Scientist: The target is an ADP-ribosyl-(dinitrogen reductase) hydrolase from Psychrobacter: MCDKEEKTSGSKYYFSDDVLEKLKDKHDVTEQEVKQCFNNLSTRTLVETREKHKTSPDTRWFIAETRTGRQLKVCFMLISRKIHIKTAYEPNAKERAVYNKFTNNS

The starting binder, a 78-residue minibinder, is our first reference: VSSREARRELLQRMANESFFYYIRNARRQIRRQGLSAEDEERQFERALDEFFDLFAAAERSPEAFRRLRRLFARLRQQ

Computed backbone of the complex, before any changes:
């Protein structure tokens, strides 16, 4: 059906080959799971401070659930009118605590 | 507004600072419509397309750039 081509979310997302390999091989995370997390983004994103020397513009991150309830930390940049995915993986307890601390002040 | 290059750099910063506020507003507006889950997803994907289209227009037009700045100022206040 032509409607599915108009609806593809991939047109705004960019996953480099290196990122695709890392998501699959290291983290067992699919492109669809990442996109689902953006659909569930309900609180603010945070700037990744550990990457101060890595990117311009800043890398931002958030924690959200996939449709199956899997919790992922997603790191991205907005570049050239696309969402460049840097990485995504299941957050550890420290990362969850940081995210909750800085987003519960809303 | 300064030169085209200055506008482009400012737009990049605006996009990075405003993405969450735009997404939050879009989700709020979509939820108010009482749509099916499939229709909400379709509307959200259109909102993402619109976000980037706004920046493309603002890059080409100082008038569109001023409108975009006013829009994002309003969204940040919500």
């Amino acid at each position: 059906m032509c409607d599915k081509e108009e609806k593809t979310s991939g047109s705004k997302y960019y996953f480099s080959d290196d990122v695709l390999e890392k998501l699959k091989d290291k983290h067992d995370v699919t492109e669809q799971e990442v996109k689902q997390c953006f659909n569930n983004l309900s609180t603010r994103t945070l700037v990744e401070t550990r990457e101060k020397h890595k990117t311009s513009p800043d890398t931002r991150w958030f924690i959200a659930e996939t449709r199956t309830g899997r919790q992922l930390k997603v790191c991205f940049m907005l570049i050239s009118r696309k969402i460049h995915i840097k990485t995504a993986y299941e957050p550890n307890a420290k990362e969850r605590a940081v995210y909750n601390k800085f987003t519960n002040n809303s | 507004v300064s030169s085209r290059e200055a506008r482009r750099e400012l737009l990049q910063r605006m996009a990075n600072e405003s993405f969450f506020y735009y997404i939050r507003n879009a989700r709020r507006q979509i939820r108010r419509q009482g749509l099916s889950a499939e229709d909400e997803e379709r509307q959200f994907e259109r909102a993402l397309d619109e976000f980037f289209d706004l920046f493309a227009a603002a890059e080409r037009s100082p008038e569109a750039f001023r409108r975009l700045r006013r829009l994002f100022a309003r969204l940040r206040q919500q």

Where does it sit?

Colleague: Its first helix lies against target Phe38 to Arg44, Arg60 and Leu78, and its second reaches target Lys12, Arg67 and Arg81 to Ile83. All structures and binding changes here are computed, not measured.

Scientist: Does the binder mutation Phe52Glu tend to improve or spoil binding?

Colleague: It is predicted to spoil it. Phe52, in the second helix, rests against target Lys12, Arg81, Lys82 and Ile83. With glutamate, no reliable pose emerges. Despite the positive charges nearby, this spot probably needs a broad nonpolar surface.

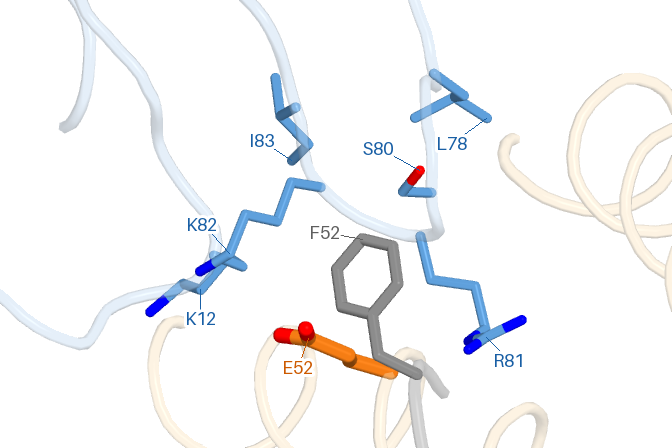
Phe52Glu near target Lys12, Arg81, Lys82 and Ile83, with the old side chain gray, the new one orange and target residues blue. The close-ups each come from a single predicted structure, whose polar contacts are dashed; the text counts only contacts that most of the models share.

Scientist: Do Asn16Glu, Phe20Gly and Ile23Val together favour binding or disfavour it?

Colleague: They favour it in the prediction, and become the reference. In the first helix, Glu16 keeps its predecessor's backbone hydrogen bond to target Arg60 and swaps a bond to target Leu78's backbone for one to Asp58's, despite the like charge. Gly20 gives up phenylalanine's contacts with target Leu41 and Arg44, only grazing Thr43, while Val23 newly meets target Leu41. Less bulk may let the helix settle, but no single mutation can be credited.

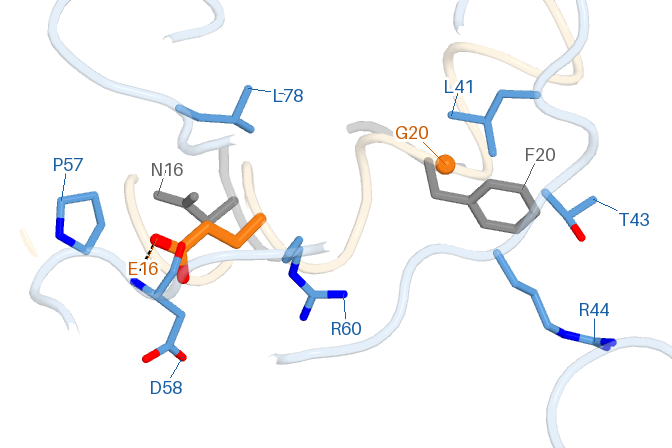
Asn16Glu and Phe20Gly with target Leu41, Thr43, Arg44, Asp58, Arg60 and Leu78.

Scientist: Do Glu16Ser, Glu45Leu and Phe52Trp help or hurt?

Colleague: They hurt, by prediction. Ser16 hydrogen-bonds to target Arg60 but loses Asp58. Leu45 presses against target Lys12, which glutamate only brushed, and Trp52 trades target Lys12 and Lys82 for Leu78. Binder Glu41 also loses its salt bridge to target Arg67. The blame cannot be divided.

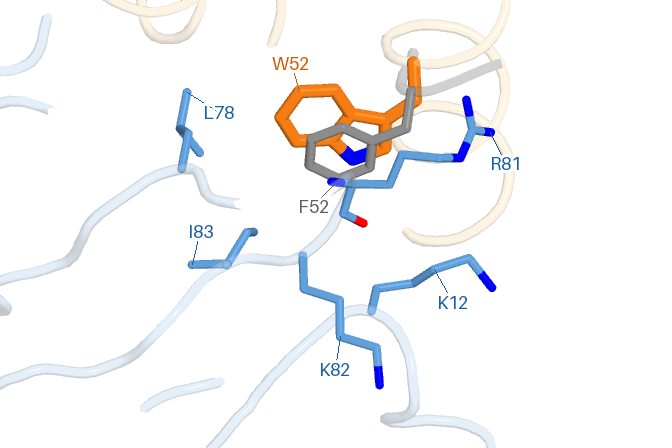
Phe52Trp among target Lys12, Leu78, Arg81 and Lys82.

Scientist: Suppose Gly20Met were introduced. What would happen to binding?

Colleague: It would probably weaken. Methionine reaches target Leu41, Arg44 and Thr45, but binder Glu16 loses its bonds to target Asp58 and Arg60, and binder Val23 leaves target Leu41. A large side chain here seems to displace its neighbours.

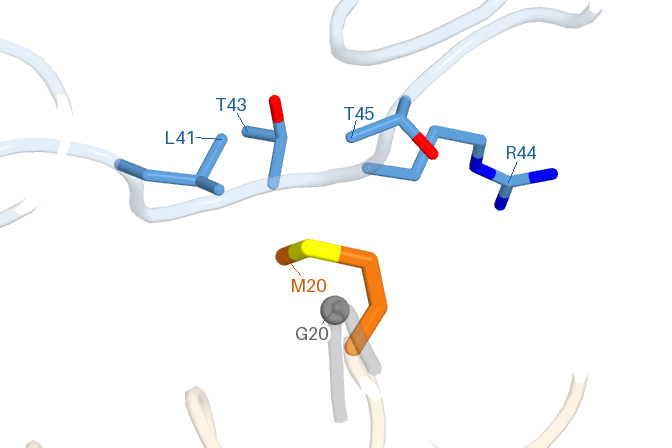
Gly20Met beside target Leu41, Arg44 and Thr45.

Scientist: Is Asp49Glu harmful or helpful?

Colleague: Neither, according to the prediction, so Asp49 stays. Both acids pair with target Lys12 from the second helix. The longer glutamate also reaches target Arg81, but binder Glu16 loses its bond to target Asp58, perhaps cancelling the gain.

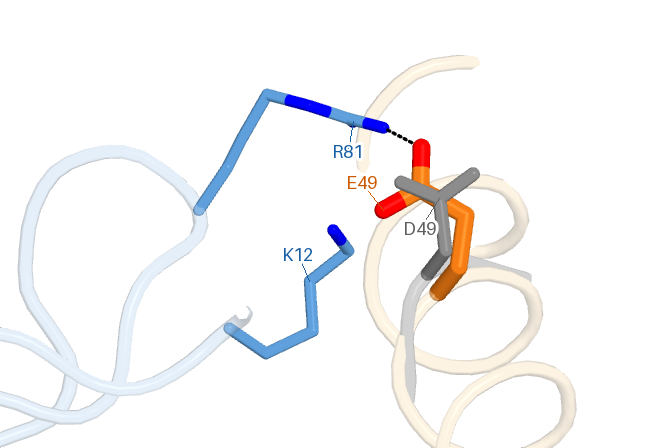
Asp49Glu with target Lys12 and Arg81.

Scientist: Is Glu50Gly an upgrade?

Colleague: No, more of a predicted sidegrade, and it is not kept. Neither residue has a lasting target contact. Binder Gln12 slips off target Pro57, apparently at little cost.

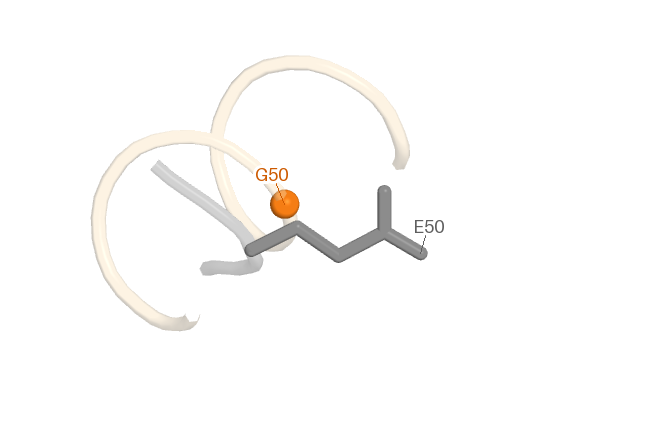
Glu50Gly, with no target residue near enough to draw.

Scientist: Would Tyr21Ser tend to improve binding or spoil it?

Colleague: The prediction is that it spoils it. Neither side chain steadily touches the target in this round, yet binder Arg27 loses its hydrogen bond to target Leu41's backbone. Tyrosine may support the first helix's placement indirectly.

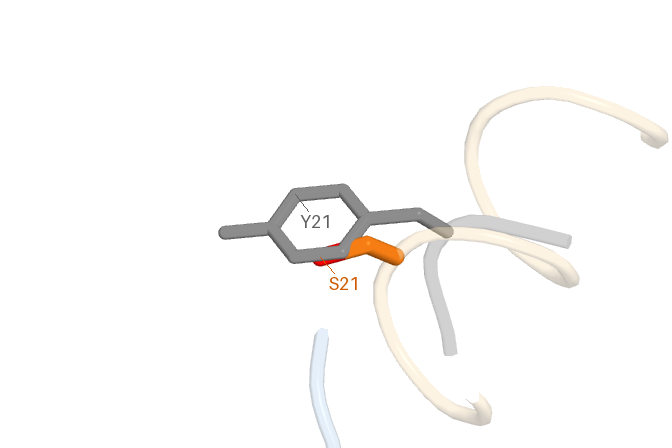
Tyr21Ser, with no target residue within drawing range.

Scientist: Does Arg7Leu favour binding or disfavour it?

Colleague: It is predicted to favour it, and joins the reference. Neither residue, early in the first helix, makes steady target contact. Farther along, binder Arg27 gains target Ser42 and binder Arg31 hydrogen-bonds to target Asn40, while binder Glu16 loses its bond to target Asp58. The contacts do not explain how leucine causes this.

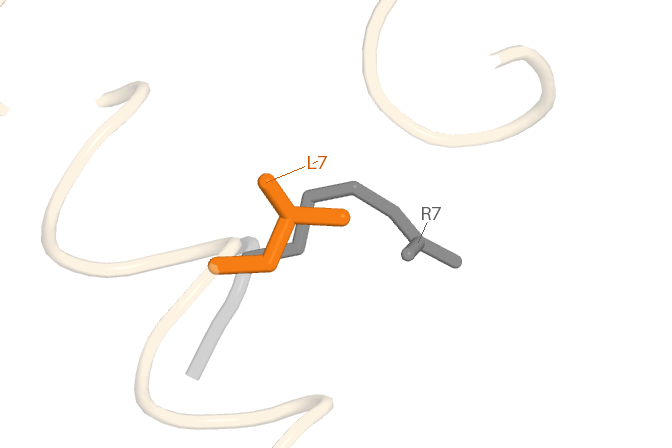
Arg7Leu, with no target residue close enough to show.

Scientist: Does Glu16Met help or hurt?

Colleague: It hurts, as modelled. Methionine removes the like-charge encounter with target Asp58 and lies against target Arg60 and Leu78, but the backbone hydrogen bond to Arg60 disappears. Relieving an apparent repulsion does not guarantee a better fit.

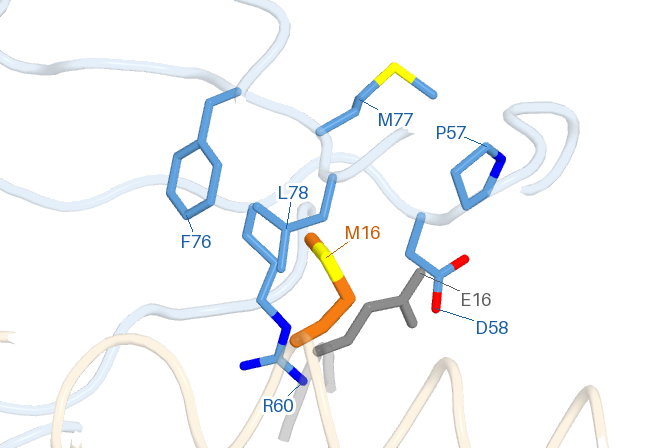
Glu16Met near target Asp58, Arg60 and Leu78.

Scientist: What would happen with Ala15Val?

Colleague: Binding would probably weaken. Alanine only skims target Leu78, whereas valine sits firmly against it, and binder Glu16 regains its bond to target Asp58. Those gains do not explain the result; valine's branched side chain may crowd the spot or suit the helix less well.

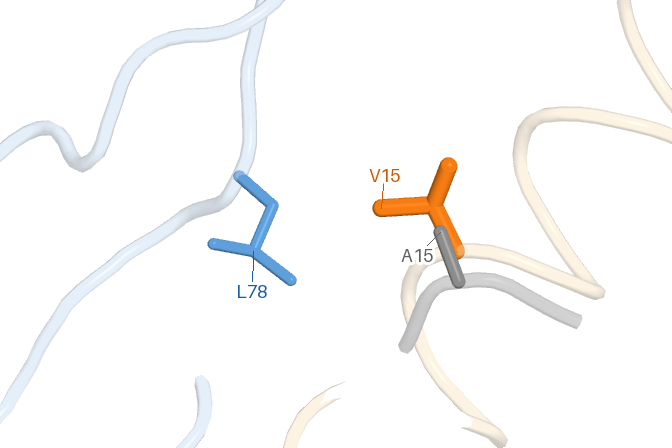
Ala15Val next to target Leu78.

Scientist: Is Glu17Asp harmful or helpful?

Colleague: Neither, it appears from the prediction, so Glu17 remains. Either acid forms a salt bridge with target Arg60, suggesting that length matters little. Binder Tyr21 loses a hydrogen bond it makes to target Arg44 in the current reference, without evident cost.

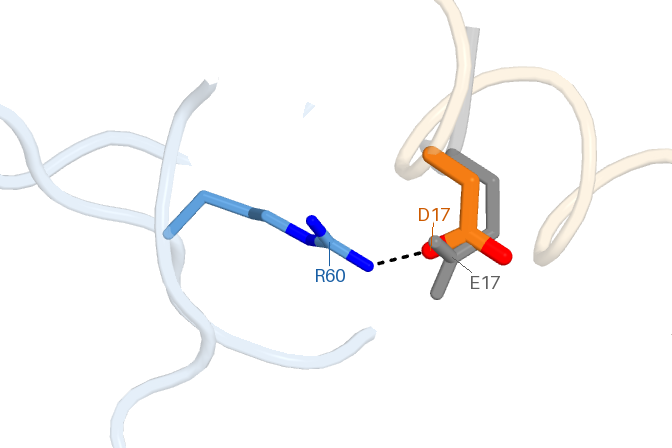
Glu17Asp with target Arg60.

Scientist: Is Ala56Gly an upgrade?

Colleague: No, a computed sidegrade, so alanine stays. Its faint touch on target Arg81 vanishes with the methyl group. Elsewhere, binder Arg27 exchanges target Ser42 for a bond to Asn39's backbone, and binder Tyr21 loses its bond to target Arg44. Position 56 seems peripheral.

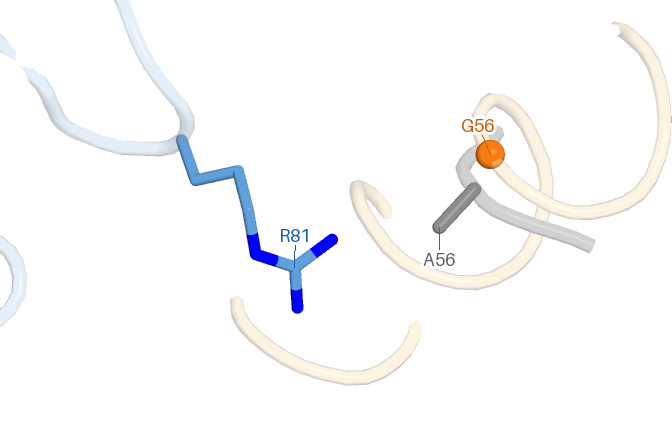
Ala56Gly beside target Arg81.

Scientist: Do Glu17Leu, Glu45Asp and Asp53Val tend to improve or spoil binding?

Colleague: Together they are expected to spoil it. Leu17 and Val53 give up salt bridges to target Arg60 and Arg81 respectively, and find no steady replacement. Asp45 forms one with target Lys12, where glutamate only skimmed the loop. Losing those arginine partners is a plausible cause, though no mutation is isolated.

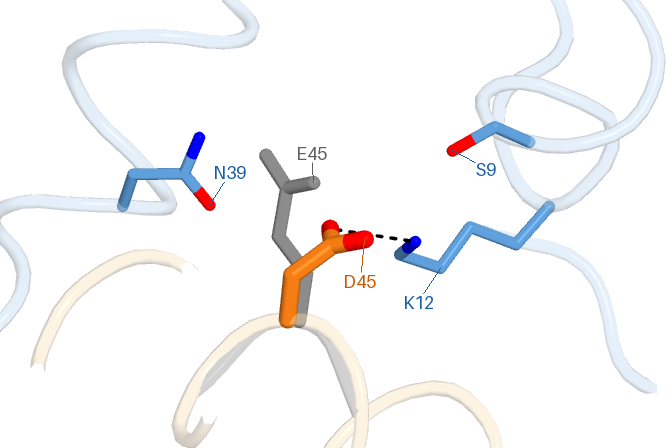
Glu45Asp, with the old binder laid onto the new pose, near target Ser9, Lys12 and Asn39.

Scientist: Does Phe19Val favour binding or disfavour it?

Colleague: It strongly favours it in the prediction, and enters the reference. Phenylalanine, in the first helix, contacts target Phe38, Phe76, Leu78 and Ile83; valine merely grazes target Phe38 and Leu41. Binder Val23 shifts from target Leu41 to Asn39, binder Arg27 bonds to target Asn39's backbone, and binder Glu40 pairs with target Arg67, although binder Glu16 loses its backbone bond to target Arg60. The ring looked well placed, but may have been propping the binder away from a better pose.

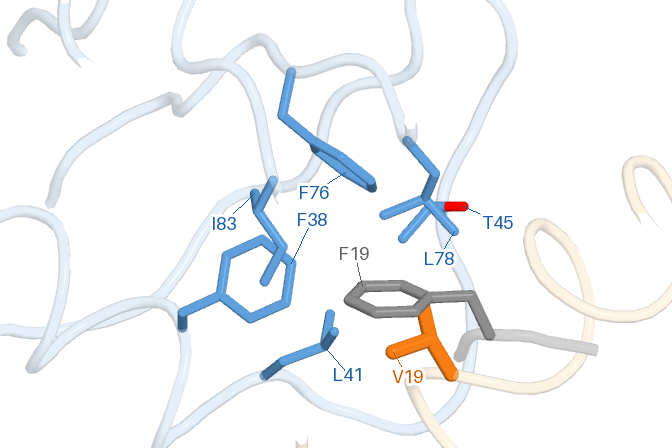
Phe19Val among target Phe38, Leu41, Phe76, Leu78 and Ile83.

Scientist: Does Glu45Leu on its own help or hurt?

Colleague: It is predicted to hurt. In this reference, Glu45 lies along target Ser11 and Tyr13 and hydrogen-bonds to target Lys12's backbone. Leucine keeps only Tyr13, and binder Glu41 loses its salt bridge to target Lys35. This loop seems to want a hydrogen-bonding partner, which leucine's side chain cannot be.

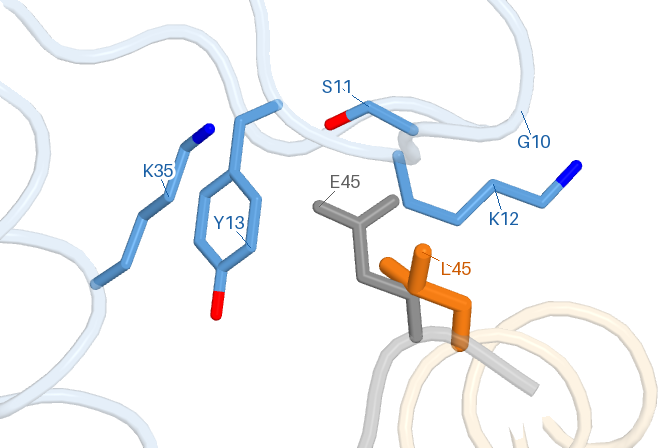
Glu45Leu with target Ser11, Lys12, Tyr13 and Lys35.

Scientist: Suppose Phe52Leu were introduced. What then?

Colleague: Binding would probably weaken greatly. Phe52 lies against target Arg81 and Lys82, with a backbone hydrogen bond to Arg81; leucine yields no trustworthy pose. Being nonpolar is apparently not enough. The flat ring may matter, since tryptophan retained a pose, albeit in a design predicted to be weaker.

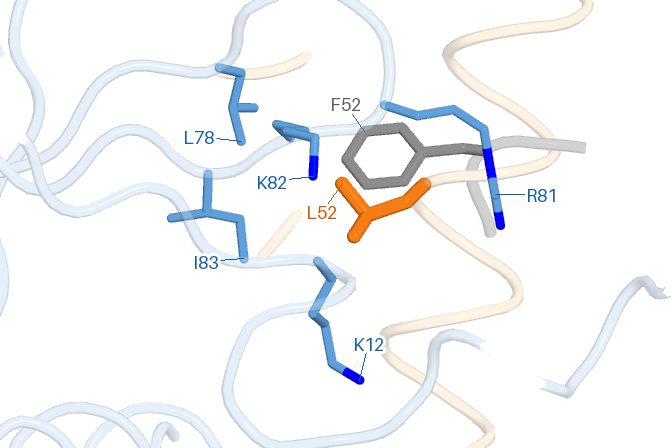
Phe52Leu near target Lys12, Leu78, Arg81, Lys82 and Ile83.

Scientist: Is Ala37Gln harmful or helpful?

Colleague: Neither, as computed, so Ala37 is retained. Glutamine reaches from the second helix to target Arg67, which alanine does not, but this extra contact seems to add little.

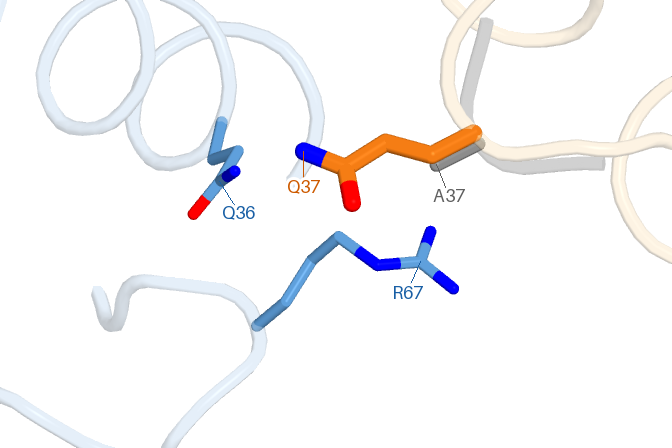
Ala37Gln beside target Gln36 and Arg67.

Scientist: Are Glu16Met, Glu40Val and Glu45Pro an upgrade?

Colleague: No, a large predicted downgrade. Met16 extends glutamate's contacts with target Arg60 and Leu78 to Phe76, Met77 and Thr45. However, Val40 loses the salt bridge to target Arg67, and Pro45 touches target Lys12 without the hydrogen bond to its backbone. Proline may also distort the helix. The shares are uncertain, though Glu16Met alone was unfavourable earlier.

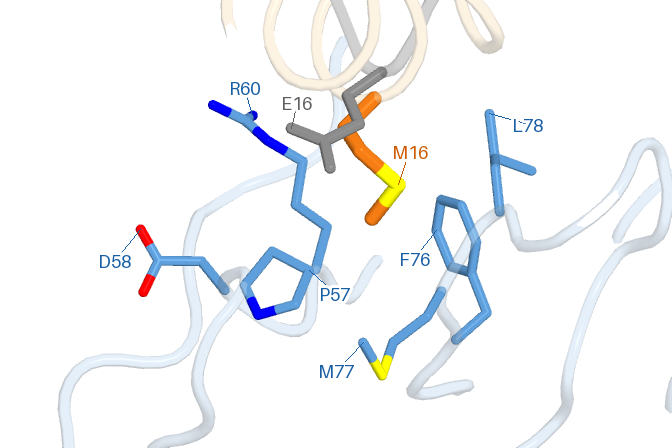
Glu16Met with target Asp58, Arg60, Phe76, Met77 and Leu78.

Scientist: Which design is best overall?

Colleague: The one carrying Arg7Leu, Asn16Glu, Phe19Val, Phe20Gly and Ile23Val, predicted to bind far better than the start, with a confidently modelled interface: VSSREALRELLQRMAEESVGYYVRNARRQIRRQGLSAEDEERQFERALDEFFDLFAAAERSPEAFRRLRRLFARLRQQ

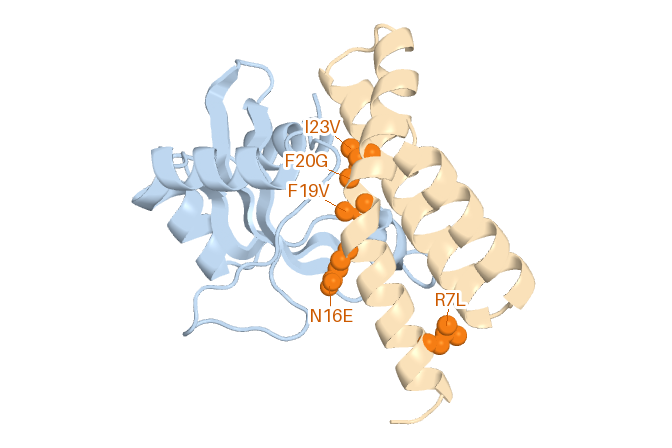
The final complex, with the target pale blue, the binder pale orange and side chains that differ from the start as orange spheres.

Scientist: So what does this target want from a binder?

Colleague: On the first helix, the predictions favour small residues: alanine at 15, glycine at 20 and especially valine at 19. They also favour Glu16 over methionine, Tyr21 over serine, and Leu7 away from the interface. Binder Gln12 bonds to target Leu78's backbone, while binder Arg27 and Arg31 hold the target's Asn39 to Leu41 stretch.

On the second helix, they favour Phe52 against target Arg81 and Lys82, and Glu45 along the target's Lys12 loop. Binder acids at 40, 41, 49 and 53 meet target Arg67, Lys35, Lys12 and Arg81, though their individual worth is untested. Either acid seems to serve at binder positions 17 and 49, and positions 37, 50 and 56 tolerate the changes tried.

The predictions argue against bulk at binder positions 19 and 20, replacing Phe52, and trading interface acids for nonpolar residues, even where the swap adds contact.